Interviewer: The target is a DUF433 domain-containing protein from a Dehalococcoidia bacterium.

Its sequence is: MSAEPEPQSESIDPRGHIVRTPGVVGGRPRIAGTRVRVVDVVEWHQGVGLSVEEIVANFPLSLADVYASLAYYHDHRDEIEEERREDEQYVERLLEQHPDRVHVFEE

The starting minibinder is: RRYLFPDVEPPEPISPERARARIDRLFDAGVDPDPFVRPELSGPEYLFRLPGRYLIFRWLSPDEAEIYTPSGRRLARVDFPR

The predicted pose of the binder on its target:
Amino acid sequence: MSAEPEPQSESIDPRGHIVRTPGVVGGRPRIAGTRVRVVDVVEWHQGVGLSVEEIVANFPLSLADVYASLAYYHDHRDEIEEERREDEQYVERLLEQHPDRVHVFEE
Amino acid sequence: RRYLFPDVEPPEPISPERARARIDRLFDAGVDPDPFVRPELSGPEYLFRLPGRYLIFRWLSPDEAEIYTPSGRRLARVDFPR
Repeated sequence: MSAEPEPQSESIDPRGHIVRTPGVVGGRPRIAGTRVRVVDVVEWHQGVGLSVEEIVANFPLSLADVYASLAYYHDHRDEIEEERREDEQYVERLLEQHPDRVHVFEE
Repeated sequence: RRYLFPDVEPPEPISPERARARIDRLFDAGVDPDPFVRPELSGPEYLFRLPGRYLIFRWLSPDEAEIYTPSGRRLARVDFPR
């Protein structure tokens, strides 16, 4: 008998727009059926300043997906903000491993 | 700042296949613990996801790209020698 469960998507919001799947985008919260993470929608909306309508117009997402992502973010702010910091730190470390090809911009 | 959604039409400097190959080499032959999750390529900017992270590569020429966070903050410039 198998001692371990198979990886499967788990809905983590009330309506099933947001799922978590081991091995998909690092197991982070994402929009079901896409590789778009909740943190990506937050970055586009809050970081880049895109409206929800602009996000829907430029990415293969529904309004419901975007609103569910933003709702999930506000219910799990600490988790998503830590993901943002981890992404920046990982990228900085990765770029520092290639100093002969990569020229990091100073802040 | 509107790099993800350009209101300027930059030229297409590199094919999607070549962009993928160059990015794979930068990250050691594209060994990705999550091989079923690859960034969607679009226009002159390619959204790439490494394990748990997204990066945007804006190609300035076939051999040169700038790297951005999804929020549009510029992180680095990278040269891909022949």

Designer: Every structure and binding outcome here is a computed prediction, not a measurement.

Interviewer: What does R49->I/E66->W do to the binder?

Designer: It is predicted to impair binding. Binder R49 lies against target V25, and binder E66 grazes target F105. With these two charged strand residues turned hydrophobic, no reliable complex emerges, so neither edit can be singled out.

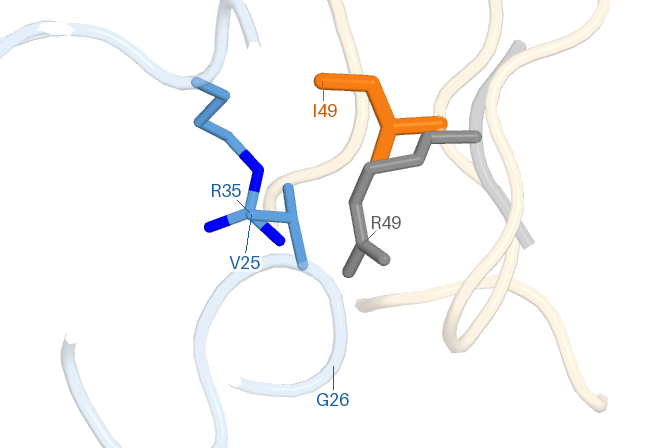
R49->I near target V25, G26 and R35, with the old side chain gray, the new one orange and target residues blue. Throughout, dashed lines are the polar contacts of just the one model drawn; the discussion ignores those that don't recur across predictions.

Interviewer: And D24->A/Y54->F?

Designer: This pair is also predicted to impair binding. The binder's helical D24 has no lasting contact, while its strand residue Y54 rests on target D40. Phenylalanine removes a hydroxyl near that acid, but the variant's placement is too uncertain to show whether this matters.

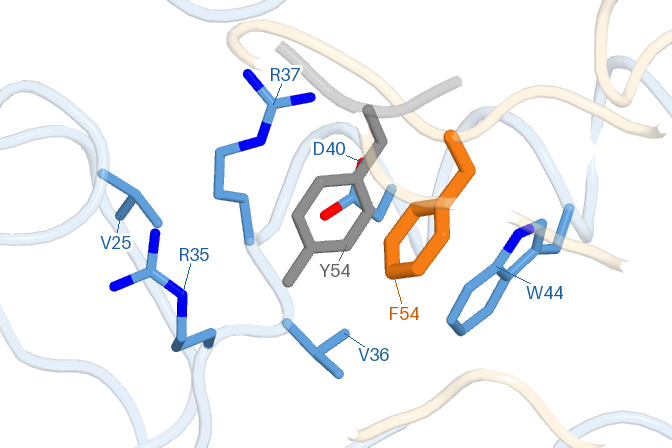
Y54->F near target R37, D40 and W44.

Interviewer: How about R38->M/R49->Y?

Designer: Predicted binding stays about level. In a binder loop, M38 finds target F59, and elsewhere binder R73 gains a salt bridge to target E92, but Y49 only brushes target V25. Gains and losses may cancel. The starting design stays.

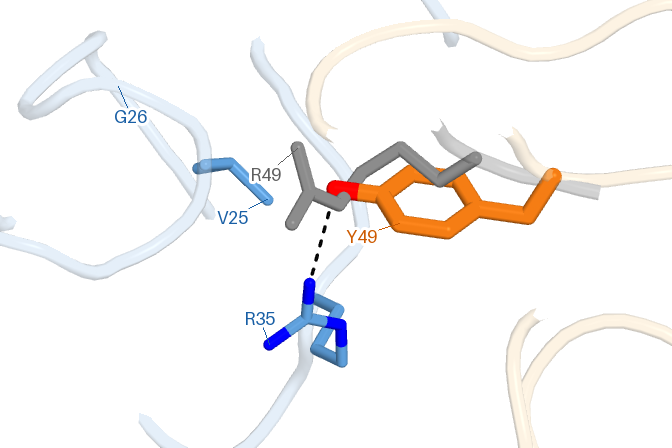
R49->Y beside target V25, G26 and R35.

Interviewer: What happens with E66->N/A76->G?

Designer: The model expects it to impair binding and cannot place the binder with confidence. Binder E66 scarcely reaches target F105, whereas A76 sits against target V104, in a binder strand that pairs with the target's. Glycine could cost both packing and strand rigidity, though its effect is not isolated.

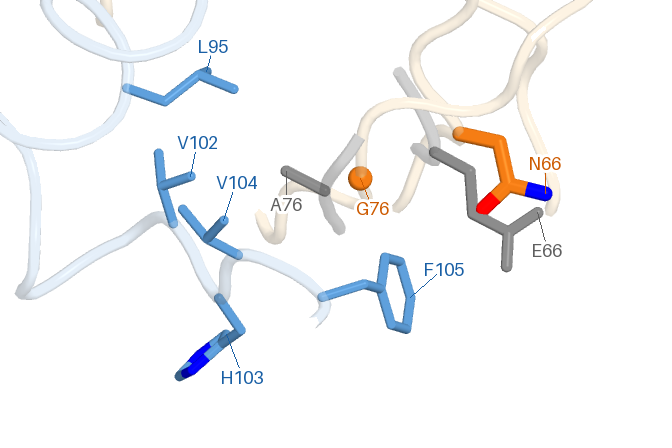
A76->G/E66->N laid onto the earlier pose, near target H103, V104 and F105.

Interviewer: And F5->I/R73->K/L75->A?

Designer: These are predicted to impair binding, again leaving no trustworthy arrangement. The binder's loop residues F5 and R73 make little contact. Its L75, however, leans on target L95 and hydrogen-bonds through its backbone to target F105. Shrinking that leucine is a plausible cause.

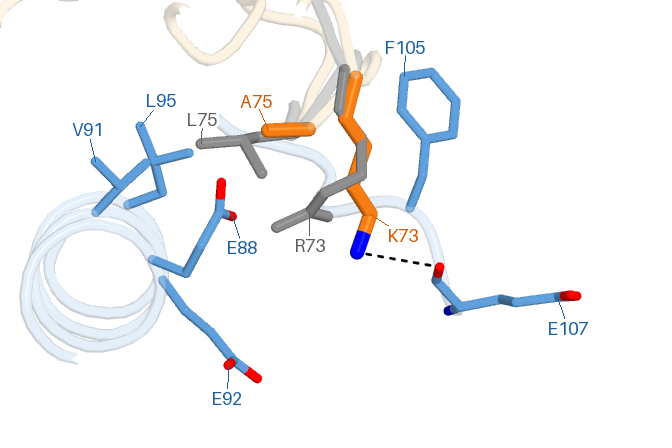
L75->A/R73->K near target E88, L95 and F105.

Interviewer: What about F36->Y/P51->G?

Designer: This variant is predicted to improve binding and becomes the best design so far. The contacts hardly explain it. Binder position 36 has no persistent partner before or after, G51 just grazes target Y90 and V91, and binder R49 leaves target V25. Replacing proline with glycine may let that loop relax.

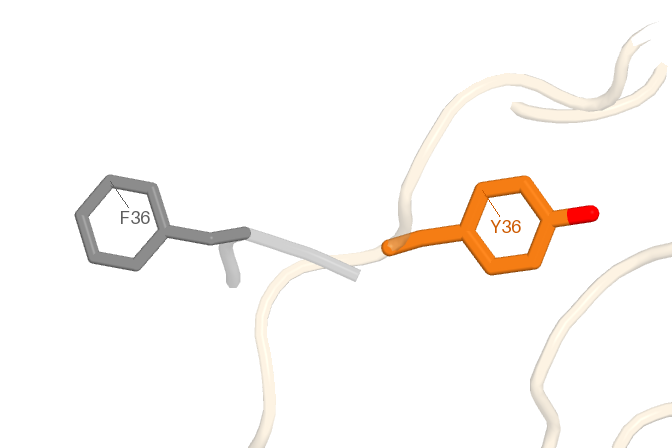
F36->Y with the old binder laid onto the new pose and no target residue close enough to draw.

Interviewer: Does E40->D/R74->E change anything?

Designer: Predicted binding is essentially unchanged, so neither edit is kept. Shortening binder E40 removes a faint touch on target N58, and binder R49 picks up target R37. Loop position 74 lies against target F105 with either charge, suggesting that charge matters little there.

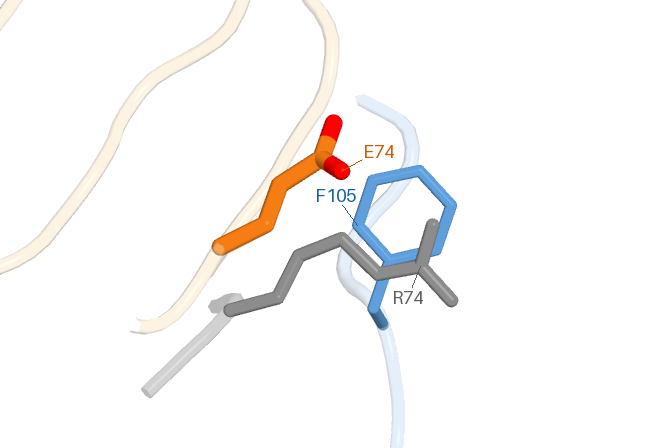
R74->E beside target F105.

Interviewer: What comes of Y54->L/P70->V?

Designer: Together they are predicted to improve binding, and both carry forward. Binder L54 covers target D40 and W44, as the tyrosine does, so an aromatic ring appears unnecessary. Binder P70 meets target E43 and G47, with a backbone hydrogen bond to V48. Valine keeps E43 and rests against V48 instead. A better hydrophobic fit along this target helix is plausible, but the credit is shared.

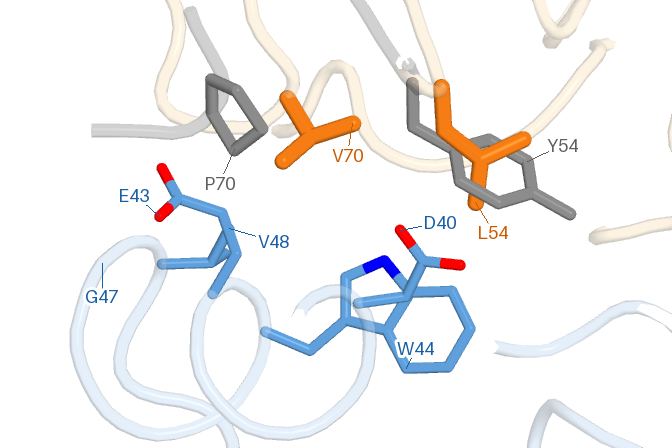
P70->V/Y54->L against target D40, E43, W44, G47 and V48.

Interviewer: And V37->P/R49->Q/L54->R?

Designer: The prediction is that they impair binding. Binder position 37 stays out of contact. In the best design so far, binder R49 forms a salt bridge with target D40 and hydrogen-bonds to the backbone of target R35; glutamine does neither. Binder R54 takes over the bridge, but loses target W44 and sits near the positive target R37. That seems a poor trade, even with binder P35 reaching target R35.

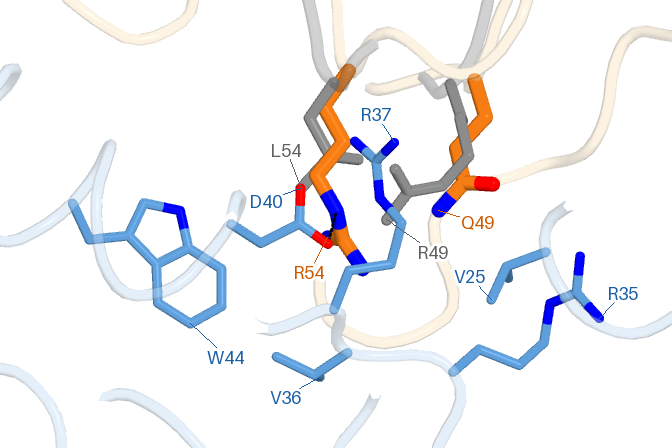
L54->R/R49->Q near target R35, R37, D40 and W44.

Interviewer: How does A29->D/E40->R/G52->N fare?

Designer: It is predicted to improve binding, and all three edits enter the best design so far. Binder G52 offers only a backbone hydrogen bond to target R37. Asparagine keeps that, nestles against target V25 and D87, and hydrogen-bonds to D87 and the backbone of target G26. Its amide suits this polar spot and may be the main gain. However, binder D29 also adds target Y90 to its contact with L94, and binder R40 skims target N58.

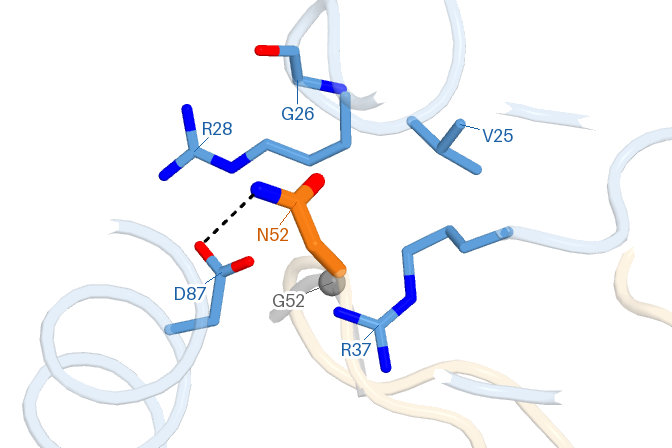
G52->N among target V25, G26, R37 and D87.

Interviewer: What about L26->Y/F27->L/P81->Y?

Designer: That is predicted to impair binding severely. On the binder's helix, L26 contacts target H98 and R101, while F27 spans target L94, L95, H98 and V102. Both replacements lose their hold, and Y81 retains only a trace of the proline's contact with target R101. New contacts from binder D79 and R82 to R101 apparently cannot replace the hydrophobic patch.

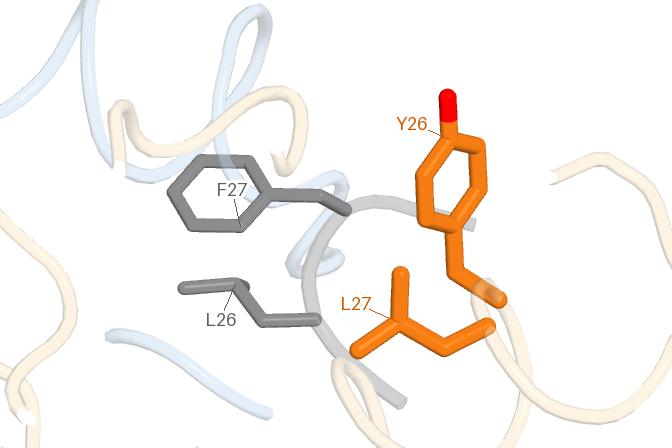
F27->L/L26->Y with the old binder laid onto the new pose and no target residue near enough to show.

Interviewer: And R49->K/L75->M?

Designer: Conservative as they look, they are predicted to impair binding sharply. Binder M75 keeps the backbone pairing with target F105. Binder K49 keeps the salt bridge to target D40, but loses target V25 and the bond to the R35 backbone. Binder L26, Y36 and N52 also shed contacts. Arginine's branched tip may hold partners that lysine cannot reach together.

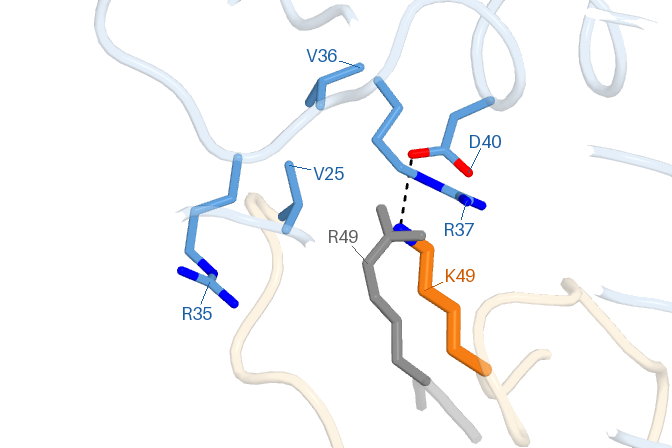
R49->K near target V25, R35, R37 and D40.

Interviewer: What does G51->D/N52->G do?

Designer: The model expects it to impair binding greatly. Binder D51 gains a hydrogen bond to target Y90, but G52 loses the asparagine's whole network with target V25, G26, R37 and D87. Binder R53 forms a salt bridge to target D87 while approaching the like-charged target R28, and binder L26, D32 and R49 lose contacts. This supports a role for N52, though D51 may also distort the loop.

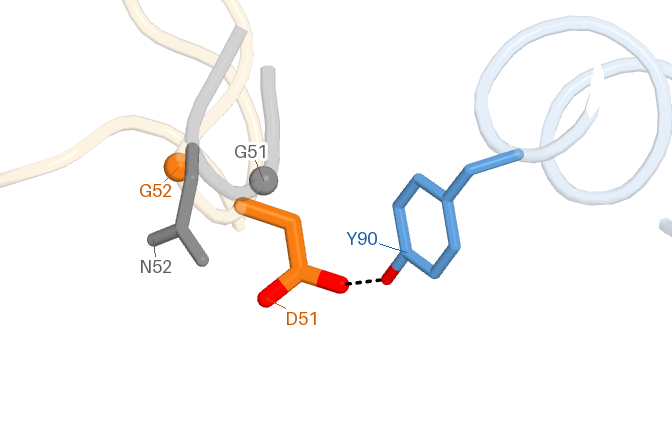
N52->G/G51->D beside target Y90, with the old binder laid onto the new pose.

Interviewer: How about F5->M/S71->T?

Designer: Predicted binding hardly moves, and the edits are dropped. Binder F5 lies across target L50, N58 and F59. Methionine lets go, as binder Y36 does of F59, but binder Y3 moves onto target W44 and F59, perhaps compensating. In another binder loop, T71 sits more firmly on target G47 than serine does.

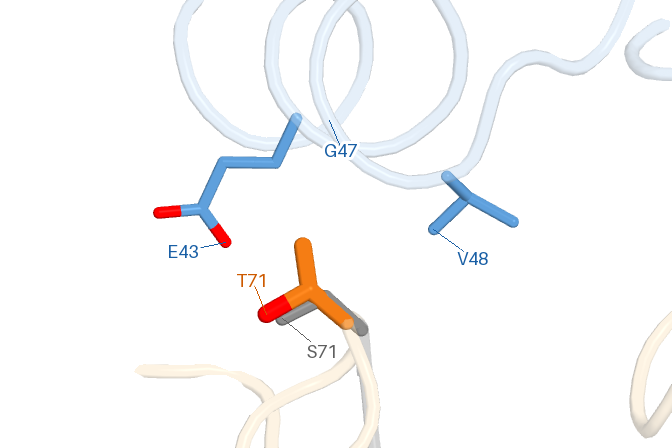
S71->T near target E43, G47 and V48.

Interviewer: And Y36->V/V70->P?

Designer: These are predicted to impair binding. Binder Y36 by now rests on target F59 and P60, and the smaller valine meets target V36 instead. Proline at binder position 70 keeps target E43 but gives up V48. Binder L26 and N52 lose contacts too, while binder R53 bridges to target E88. Reduced hydrophobic coverage is a reasonable explanation.

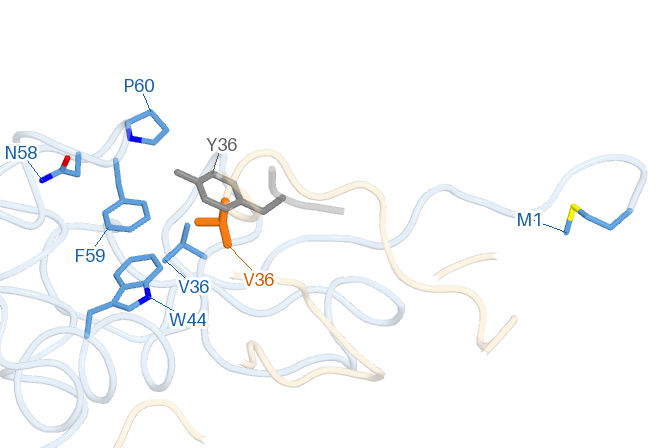
Y36->V near target V36, F59 and P60.

Interviewer: What happens with R2->M/L26->N/R74->P?

Designer: It is predicted to impair binding heavily, with no dependable docking. Binder R2 has no regular partner, but L26 lies against target H98 and R101, and R74 against target F105. Asparagine is more polar and less helix-friendly than leucine, and proline could distort the entry to the binder's pairing strand. Either might be responsible.

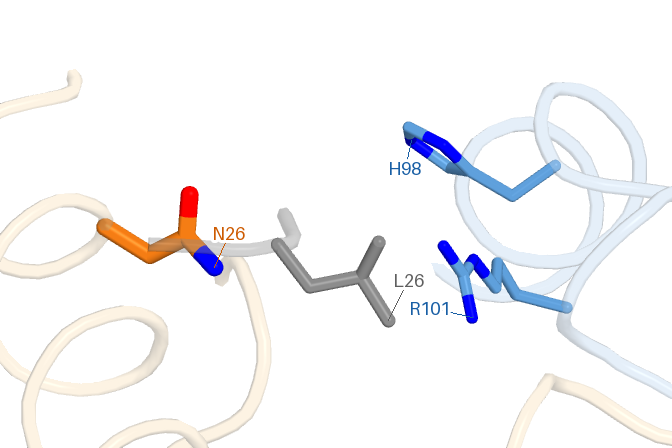
L26->N laid onto the earlier pose, beside target H98 and R101.

Interviewer: And R49->K/V70->I?

Designer: This is predicted to impair binding by a wide margin. Binder I70 keeps valine's contacts with target E43 and V48. Binder K49 again retains target D40 while losing V25 and the R35 backbone, and binder N52 loses its bonds to target G26 and D87. Similar losses alongside a different second edit point toward the lysine.

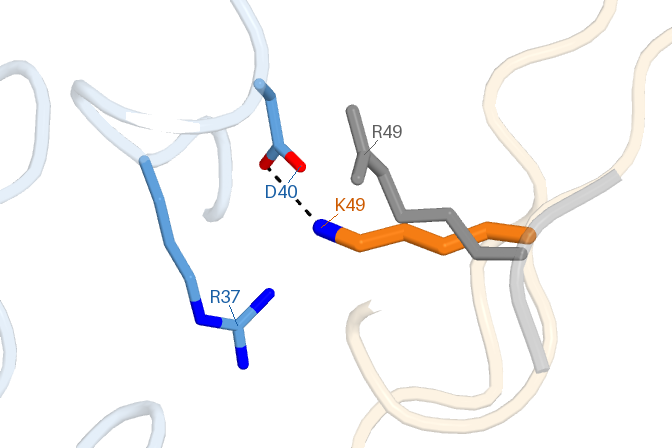
R49->K near target R37 and D40, with the old binder laid onto the new pose.

Interviewer: What about L26->Y/I67->L?

Designer: The pair is predicted to impair binding, though the contacts do not clearly say why. Binder Y26 keeps target H98 and R101 and adds V102. Strand position 67 grazes target L95 either way, and binder Y36 slips off target P60. Touching more residues need not mean fitting better.

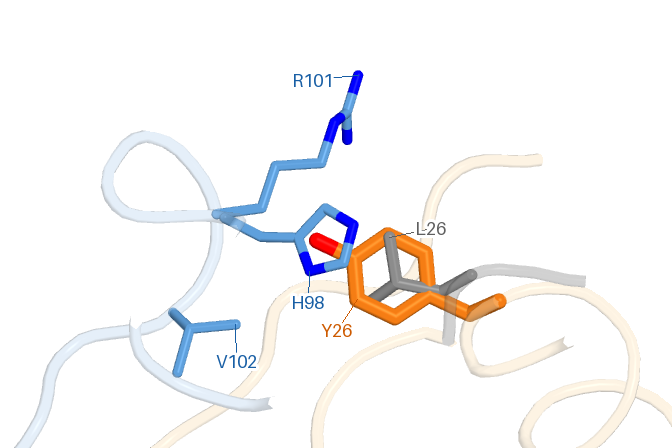
L26->Y against target H98, R101 and V102.

Interviewer: And D29->V/V78->Q?

Designer: They are predicted to impair binding drastically, leaving the binder's position unresolved. Binder D29 contacts target Y90 and L94 from a loop, and binder V78 meets target V102 within the paired strands. Replacing that hydrophobic, strand-favoring valine with polar glutamine could weaken the pairing, though V29 may contribute.

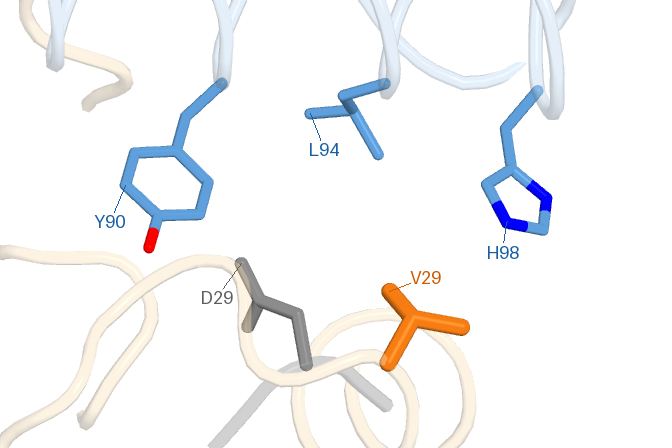
D29->V near target Y90, L94 and H98.

Interviewer: Which design is best overall?

Designer: The one carrying A29->D/F36->Y/E40->R/P51->G/G52->N/Y54->L/P70->V. It is predicted to improve binding greatly over the start, with a confidently modelled interface.

Its sequence is: RRYLFPDVEPPEPISPERARARIDRLFDDGVDPDPYVRPRLSGPEYLFRLGNRLLIFRWLSPDEAEIYTVSGRRLARVDFPR

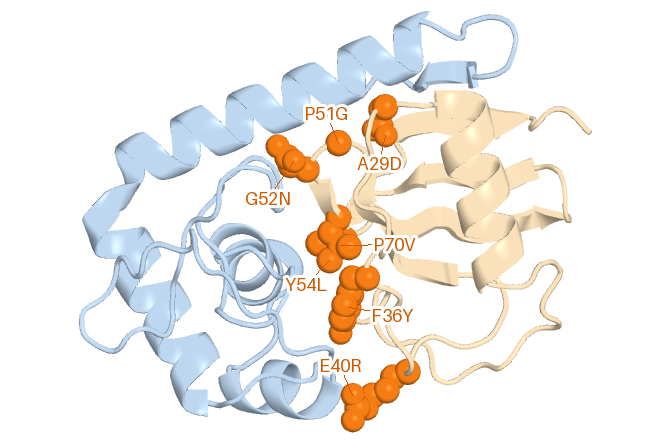
The final complex, with the target pale blue, the binder pale orange and side chains that differ from the start as orange spheres.

Interviewer: What does this target want from a binder?

Designer: The predictions favor a strand that pairs with target R101, H103 and F105 through the backbones of binder D79, R77 and L75, with hydrophobic V78 against target V102. Beside it, they favor leucine at binder position 26 against target H98 and R101, and phenylalanine at 27 over target L94, L95 and V102.

In the polar region, they favor arginine at binder position 49, linking target D40 to the R35 backbone, and asparagine at 52, bonding to target G26, R37 and D87, with glycine before it. Binder L54 and V70 supply compact hydrophobic cover for target W44 and V48, and aromatic Y36 lies over target F59 and P60. Binder positions 5 and 71, and the charge at 74, look more tolerant.

Since edits come in groups, the cautions are inferences. The predictions disfavor lysine at binder position 49, glycine back at 52, arginine at 54 beside target R37, replacing L26 or F27, and shrinking the pairing strand's hydrophobic side chains or making them polar.